# Varying a nanobody against UPF0235 protein EF812_04715

The target was UPF0235 protein EF812_04715 from Methanosarcinales: MSLSNALHTIHDGVCIDVDVNAGAKFFQIQGYNQWRKRIEVRVSSVPQKGLANKELMVEFSTLFNVPLQKISICSGSTASKKSIKIHNISIDKVLRIVEDILHDG

The starting nanobody, numbered sequentially along its chain, was: EVQLVESGGGVVQPGRSLRLSCAASGFGFRLFPMHWVRQAPGKGLEWIGNIRITGIANYNPSLKSLVTISRDDSTNTLYLQMNSLRAEDTAIYYCARARLKLGELSYWGKGTLVTVSS

All structures here were computed, so every effect on binding is a prediction rather than a measurement.

## Round 1: Position 52

The first swap put tyrosine in place of Arg52 in the nanobody's CDR2 loop. The starting design, which served as the first template, had no reliable placement on the target, so the arginine's partners were unknown. The variant was predicted to bind more weakly and was dropped. Its placement was also uncertain, leaving the loss unexplained.

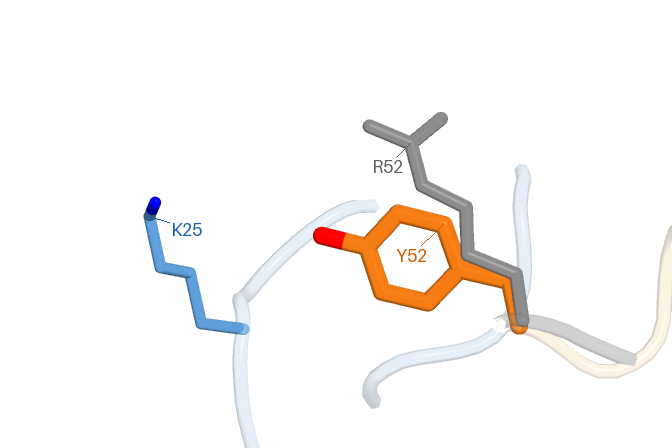
Tyrosine (orange) in place of Arg52 (gray) near target Lys25 (blue), with the old binder overlaid on the new pose. Throughout, dashed lines are the polar contacts of just the one model drawn; only those that persist from model to model count as bonds in the text.

## Round 2: Position 100

CDR3 received methionine in place of Leu100, whose contacts were likewise unknown. Predicted binding was about the same, and the template stayed. Neither model was reliable enough to interpret.

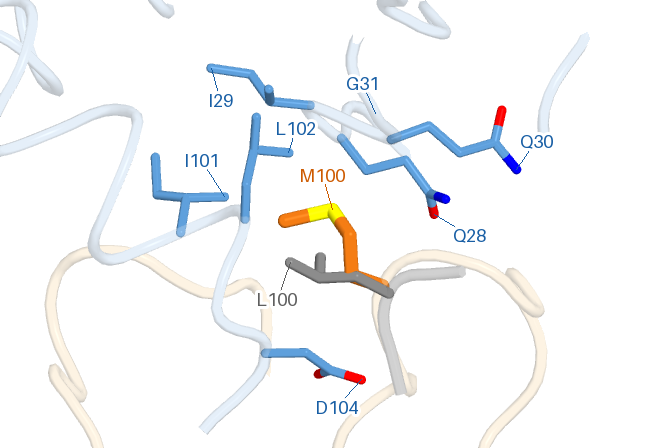
Methionine in place of Leu100, near target Gln28, Gln30, Ile101 and Leu102.

## Round 3: Position 30

In CDR1, isoleucine went in place of Arg30, which had no assignable partners. This design was predicted to bind more weakly, so arginine remained. No dependable interface emerged to show why.

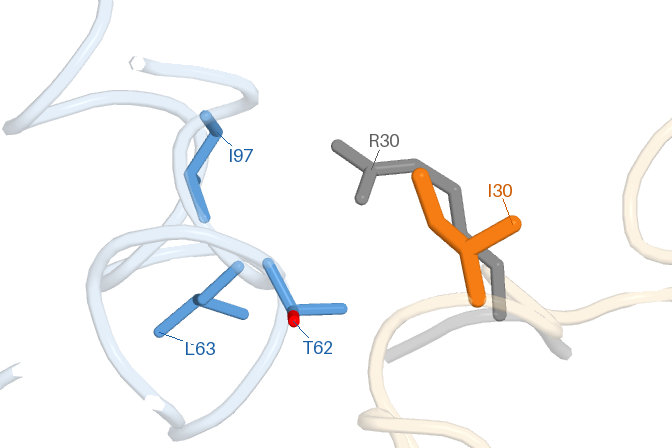
Isoleucine in place of Arg30, beside target Thr62, Leu63 and Ile97.

## Round 4: Positions 30 and 97

Glutamine in place of Arg30 came with glycine in place of Arg97, removing two positive charges with unknown partners. The prediction was for weaker binding, and both swaps were discarded. The model was too uncertain to implicate either.

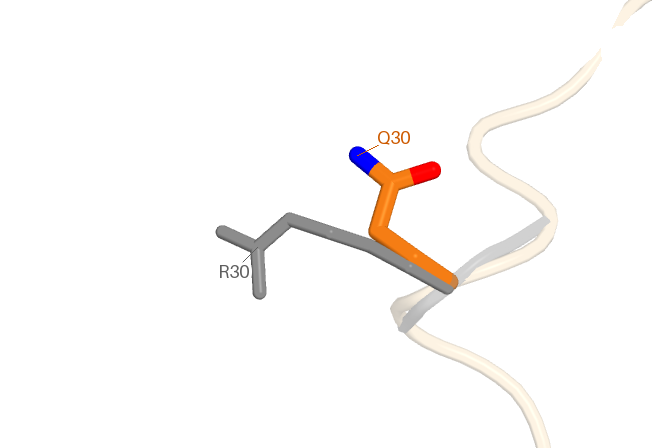
Glutamine in place of Arg30, with the old binder overlaid and no target residue close enough to draw.

## Round 5: Positions 31 and 50

The nanobody took aspartate in place of both Leu31 and Asn50, neither with established contacts. It was predicted to bind more weakly and was set aside. Its position on the target remained unresolved, as did the cause.

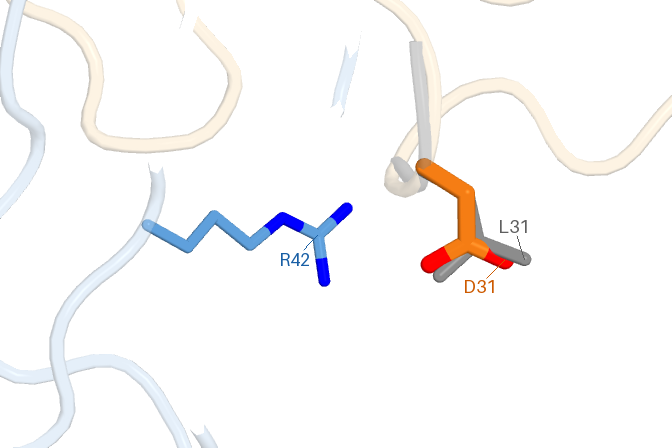
Aspartate in place of Leu31 near target Arg42, with the old binder overlaid.

## Round 6: Positions 52 and 100

Leucine in place of Arg52 was paired with proline in place of Leu100, again without known contacts. The pair was expected to bind more weakly, leaving the template unchanged. Nothing in the uncertain model separated the two effects.

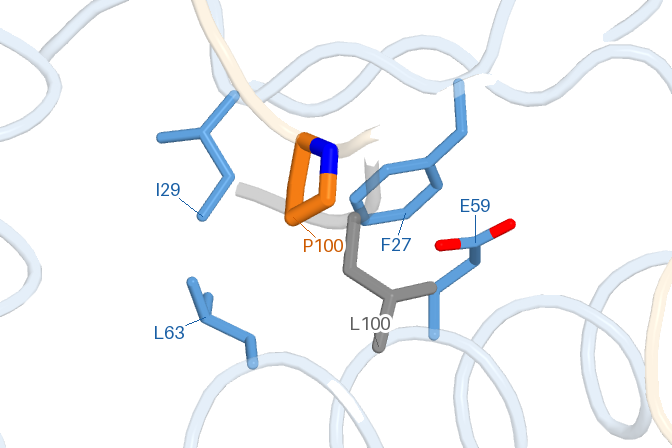
Proline in place of Leu100 near target Phe27, Ile29, Glu59 and Leu63, with the old binder overlaid.

## Round 7: Position 103

CDR3 received glutamate in place of Gly103, which had no side chain and no identifiable partners. The variant was predicted to bind far more tightly and became the template.

The nanobody now adopted a well-defined pose. Its Glu103 lay against target Ala24, Lys25 and Phe26 and hydrogen-bonded to the backbone of Lys25. Glutamate probably anchored CDR3 to this target loop, supplying both packing surface and a carboxylate that accepts hydrogen bonds.

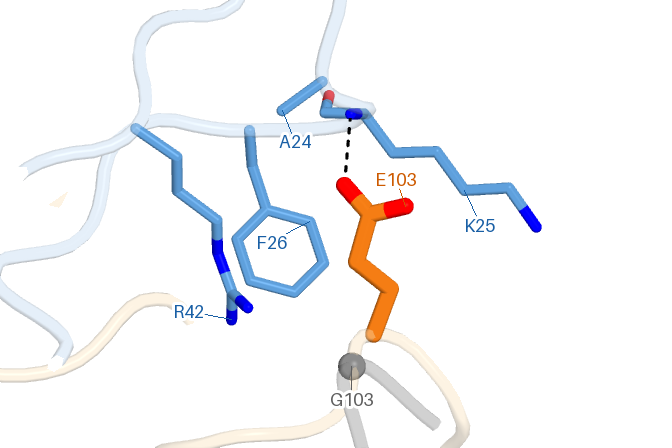
Glutamate in place of Gly103 near target Ala24, Lys25, Phe26 and Arg42, with the old binder overlaid.

## Round 8: Positions 28 and 102

Threonine went in place of Gly28, which made no lasting contact, and serine in place of Leu102, which only grazed target Arg42. The result was predicted to bind more tightly, and both swaps were carried forward.

Binder Thr28 hydrogen-bonded to target Asp104 through both backbone and side chain, although binder Leu31 lost contact with target Asp100. Binder Ser102 still only brushed target Arg42. The new bonds plausibly helped, but neither swap was tested alone.

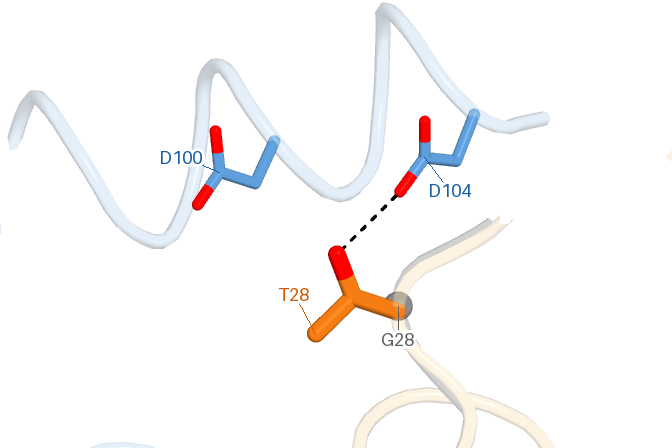
Threonine in place of Gly28, beside target Asp100 and Asp104.

## Round 9: Positions 31 and 33

This round put alanine in place of Leu31, which rested on target Ile101, and threonine in place of Pro33, which rested on target Phe26. The variant was predicted to bind far more weakly and was dropped.

Both new residues kept those partners, but the surroundings shifted. Binder Phe32, Arg97 and Leu100 lost contacts with target Gly105, Asp104 and Gln30, respectively, while binder Phe32 and Ile53 gained others. A smaller side chain and a more polar one may have fitted these hydrophobic partners poorly, though their shares could not be separated.

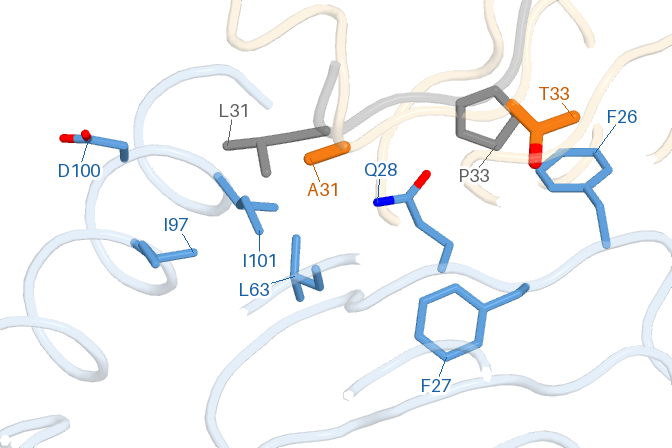
Alanine in place of Leu31 and threonine in place of Pro33, near target Phe26, Ile97 and Ile101.

## Round 10: Positions 27 and 28

Lysine in place of Phe27 accompanied asparagine in place of Thr28. The phenylalanine had leaned on target Asp104, and the threonine had hydrogen-bonded to it. Predicted to bind more tightly, this design became the template.

Binder Asn28 kept a hydrogen bond to target Asp104 and lay against both it and Asp100. Binder Lys27 just reached target Asp100, which binder Leu31 also touched again. A positive charge beside a hydrogen-bond donor probably suited this acidic patch, though the gain belonged to the pair.

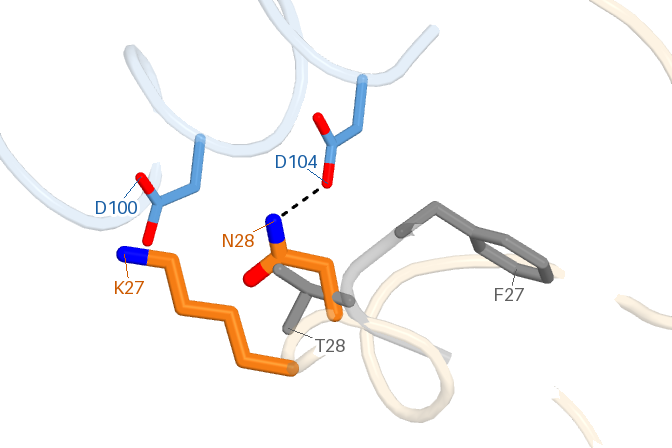
Lysine in place of Phe27 and asparagine in place of Thr28, beside target Asp100 and Asp104.

## Round 11: Positions 54 and 107

Tyrosine went in place of Thr54, which sat against target Glu59, and phenylalanine in place of Tyr107, which skimmed target Asp104 and Gly105. The nanobody was predicted to bind far more weakly, and neither swap was kept.

It could no longer be placed reliably. A bulky ring at position 54 may have crowded the target helix carrying Glu59, but a cost from losing the hydroxyl at 107 could not be excluded.

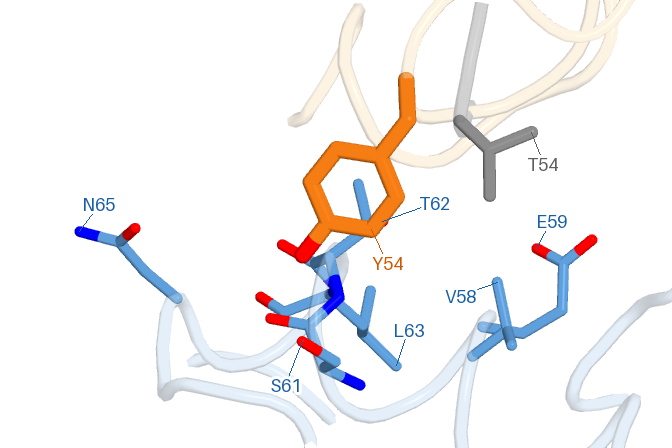
Tyrosine in place of Thr54, overlaid on the earlier pose near target Val58, Glu59 and Thr62.

## Round 12: Position 107

Glutamine was tried in place of Tyr107, with its faint contacts to target Asp104 and Gly105. Predicted binding hardly changed, so the template kept tyrosine.

Gln107 found no steady partner. Binder Arg52 and Arg97 gained salt bridges to target Glu55 and Asp104, respectively, while binder Leu31 and Leu100 lost contacts. These changes may have cancelled out, and the aromatic ring appeared dispensable.

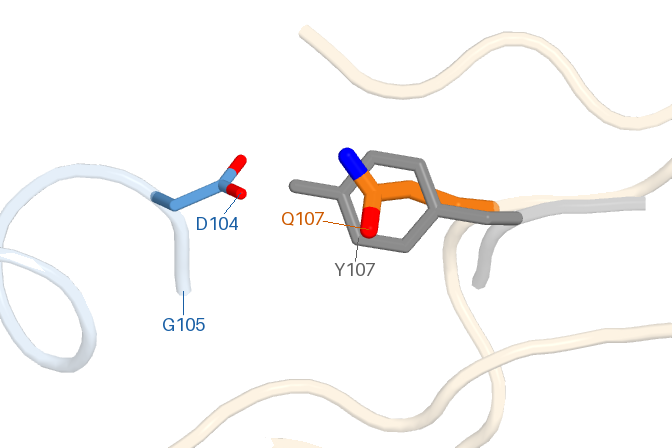
Glutamine in place of Tyr107, near target Asp104 and Gly105.

## Round 13: Position 100

Proline in place of Leu100 returned, this time alone. The leucine had touched target Gln28, Gln30, Ile101, Leu102 and Gly105, with backbone hydrogen bonds to target Arg42 and Gly105. The variant was predicted to bind more tightly and took over as the template.

Pro100 kept only the bond to target Arg42 and the packing against target Ile101 and Leu102. Elsewhere, some packing was lost, but binder Arg97 formed a salt bridge with target Asp104, binder Asn28 bonded to the backbone of target Asp100, and binder Phe32 met target Gln28. Proline restricts backbone motion and may have held CDR3 in a favorable shape. The loss in round 6 could have reflected its companion swap or the different template.

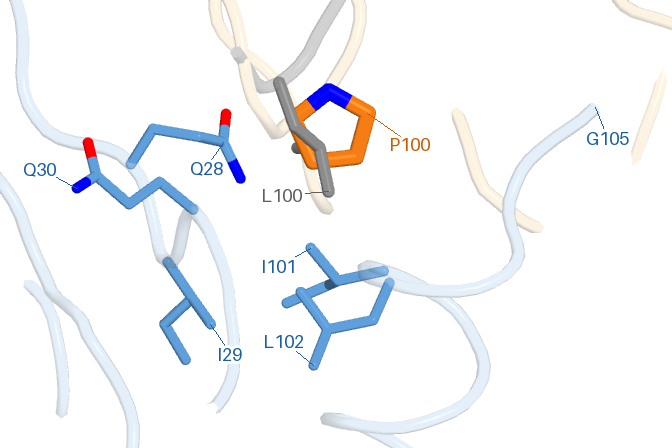
Proline in place of Leu100, near target Gln28, Gln30, Ile101, Leu102 and Gly105.

## Round 14: Position 52

Leucine in place of Arg52 was also tried alone, removing a hydrogen bond to target Ser44. This design was expected to bind far more weakly, and arginine stayed.

Leu52 settled against target Phe26, while binder Ala98 lost contact with that ring. Binder Thr54 and Phe32 also parted from target Glu59 and Gln28, respectively. The branched leucine may have disturbed the packing around target Phe26, unsettling all three binding loops.

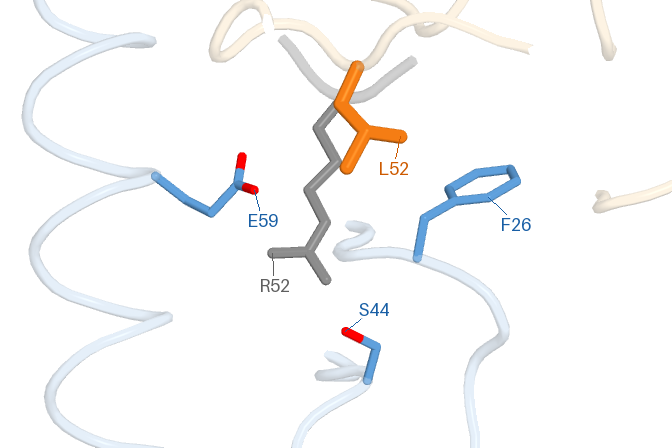
Leucine in place of Arg52, among target Phe26, Ser44 and Glu59.

## Round 15: Positions 33 and 52

Valine went in place of Pro33, which lay on target Phe26, and alanine in place of Arg52, the partner of target Ser44. The variant was predicted to bind about as tightly as the template, which was retained.

Val33 kept the contact with target Phe26, and Ala52 only grazed target Glu59. Unless valine compensated, the arginine's hydrogen bond was dispensable, suggesting that round 14 reflected leucine's presence more than arginine's absence.

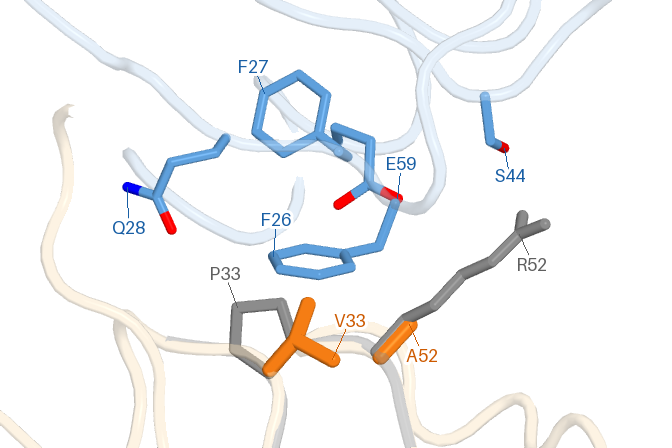
Valine in place of Pro33 and alanine in place of Arg52, near target Phe26, Ser44 and Glu59.

## Round 16: Position 102

CDR3 took tryptophan in place of Ser102, whose backbone hydrogen-bonded to target Arg42. Computed binding was essentially unchanged, and serine remained.

Trp102 made the same backbone bond, which probably explained the tolerance for such a different side chain. Binder Lys101 gained a backbone bond to target Arg42, while binder Asn28 lost its bond to target Asp104.

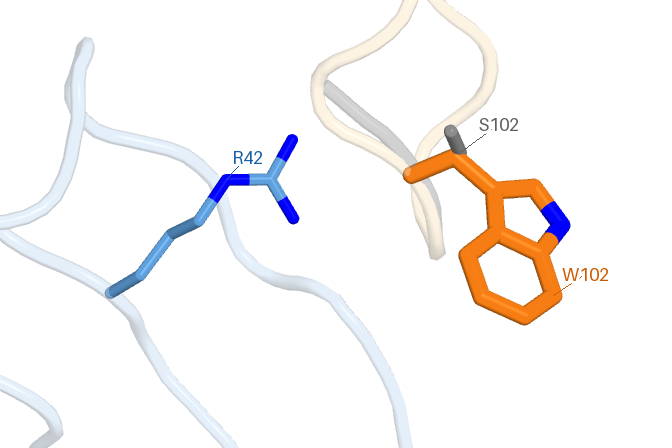
Tryptophan in place of Ser102, beside target Arg42.

## The best design

The round 13 template ranked best and was predicted to bind far more tightly than the start. It carried Lys27, Asn28, Pro100, Ser102 and Glu103.

Its sequence was: EVQLVESGGGVVQPGRSLRLSCAASGKNFRLFPMHWVRQAPGKGLEWIGNIRITGIANYNPSLKSLVTISRDDSTNTLYLQMNSLRAEDTAIYYCARARPKSEELSYWGKGTLVTVSS

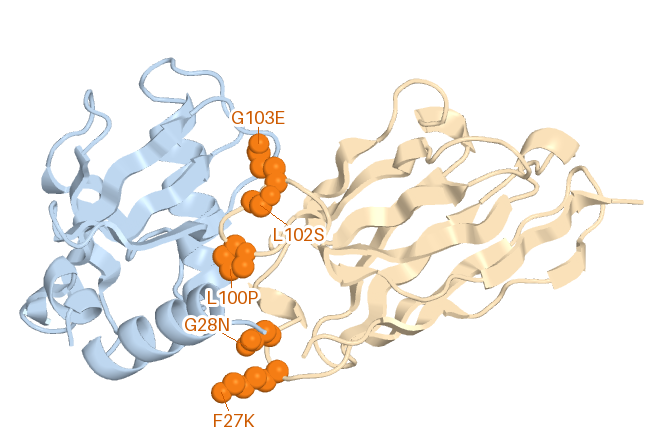
The final complex, with the target pale blue, the nanobody pale orange and side chains differing from the start as orange spheres.

## What this target wants from a binder

The predictions most clearly favored glutamate at binder position 103, which in the final model lay along target Ala24 to Phe26 and formed a salt bridge with target Arg42. They also favored a rigid proline at 100 against target Ile101 and Leu102. The target's acidic Asp100 and Asp104 were met by positive or hydrogen-bonding binder side chains: Lys27, Asn28 and Arg97.

Nonpolar packing appeared to matter too, with binder Leu31 and Phe32 on target Ile101, and binder Pro33, His35 and Ala98 around target Phe26. Binder positions 102 and 107 tolerated quite different side chains.

The predictions argued against leucine at 52 and, on less certain models, tyrosine there or isoleucine at 30. Alanine at 31 with threonine at 33, and tyrosine at 54 with phenylalanine at 107, were strongly disfavored, though tested only as pairs.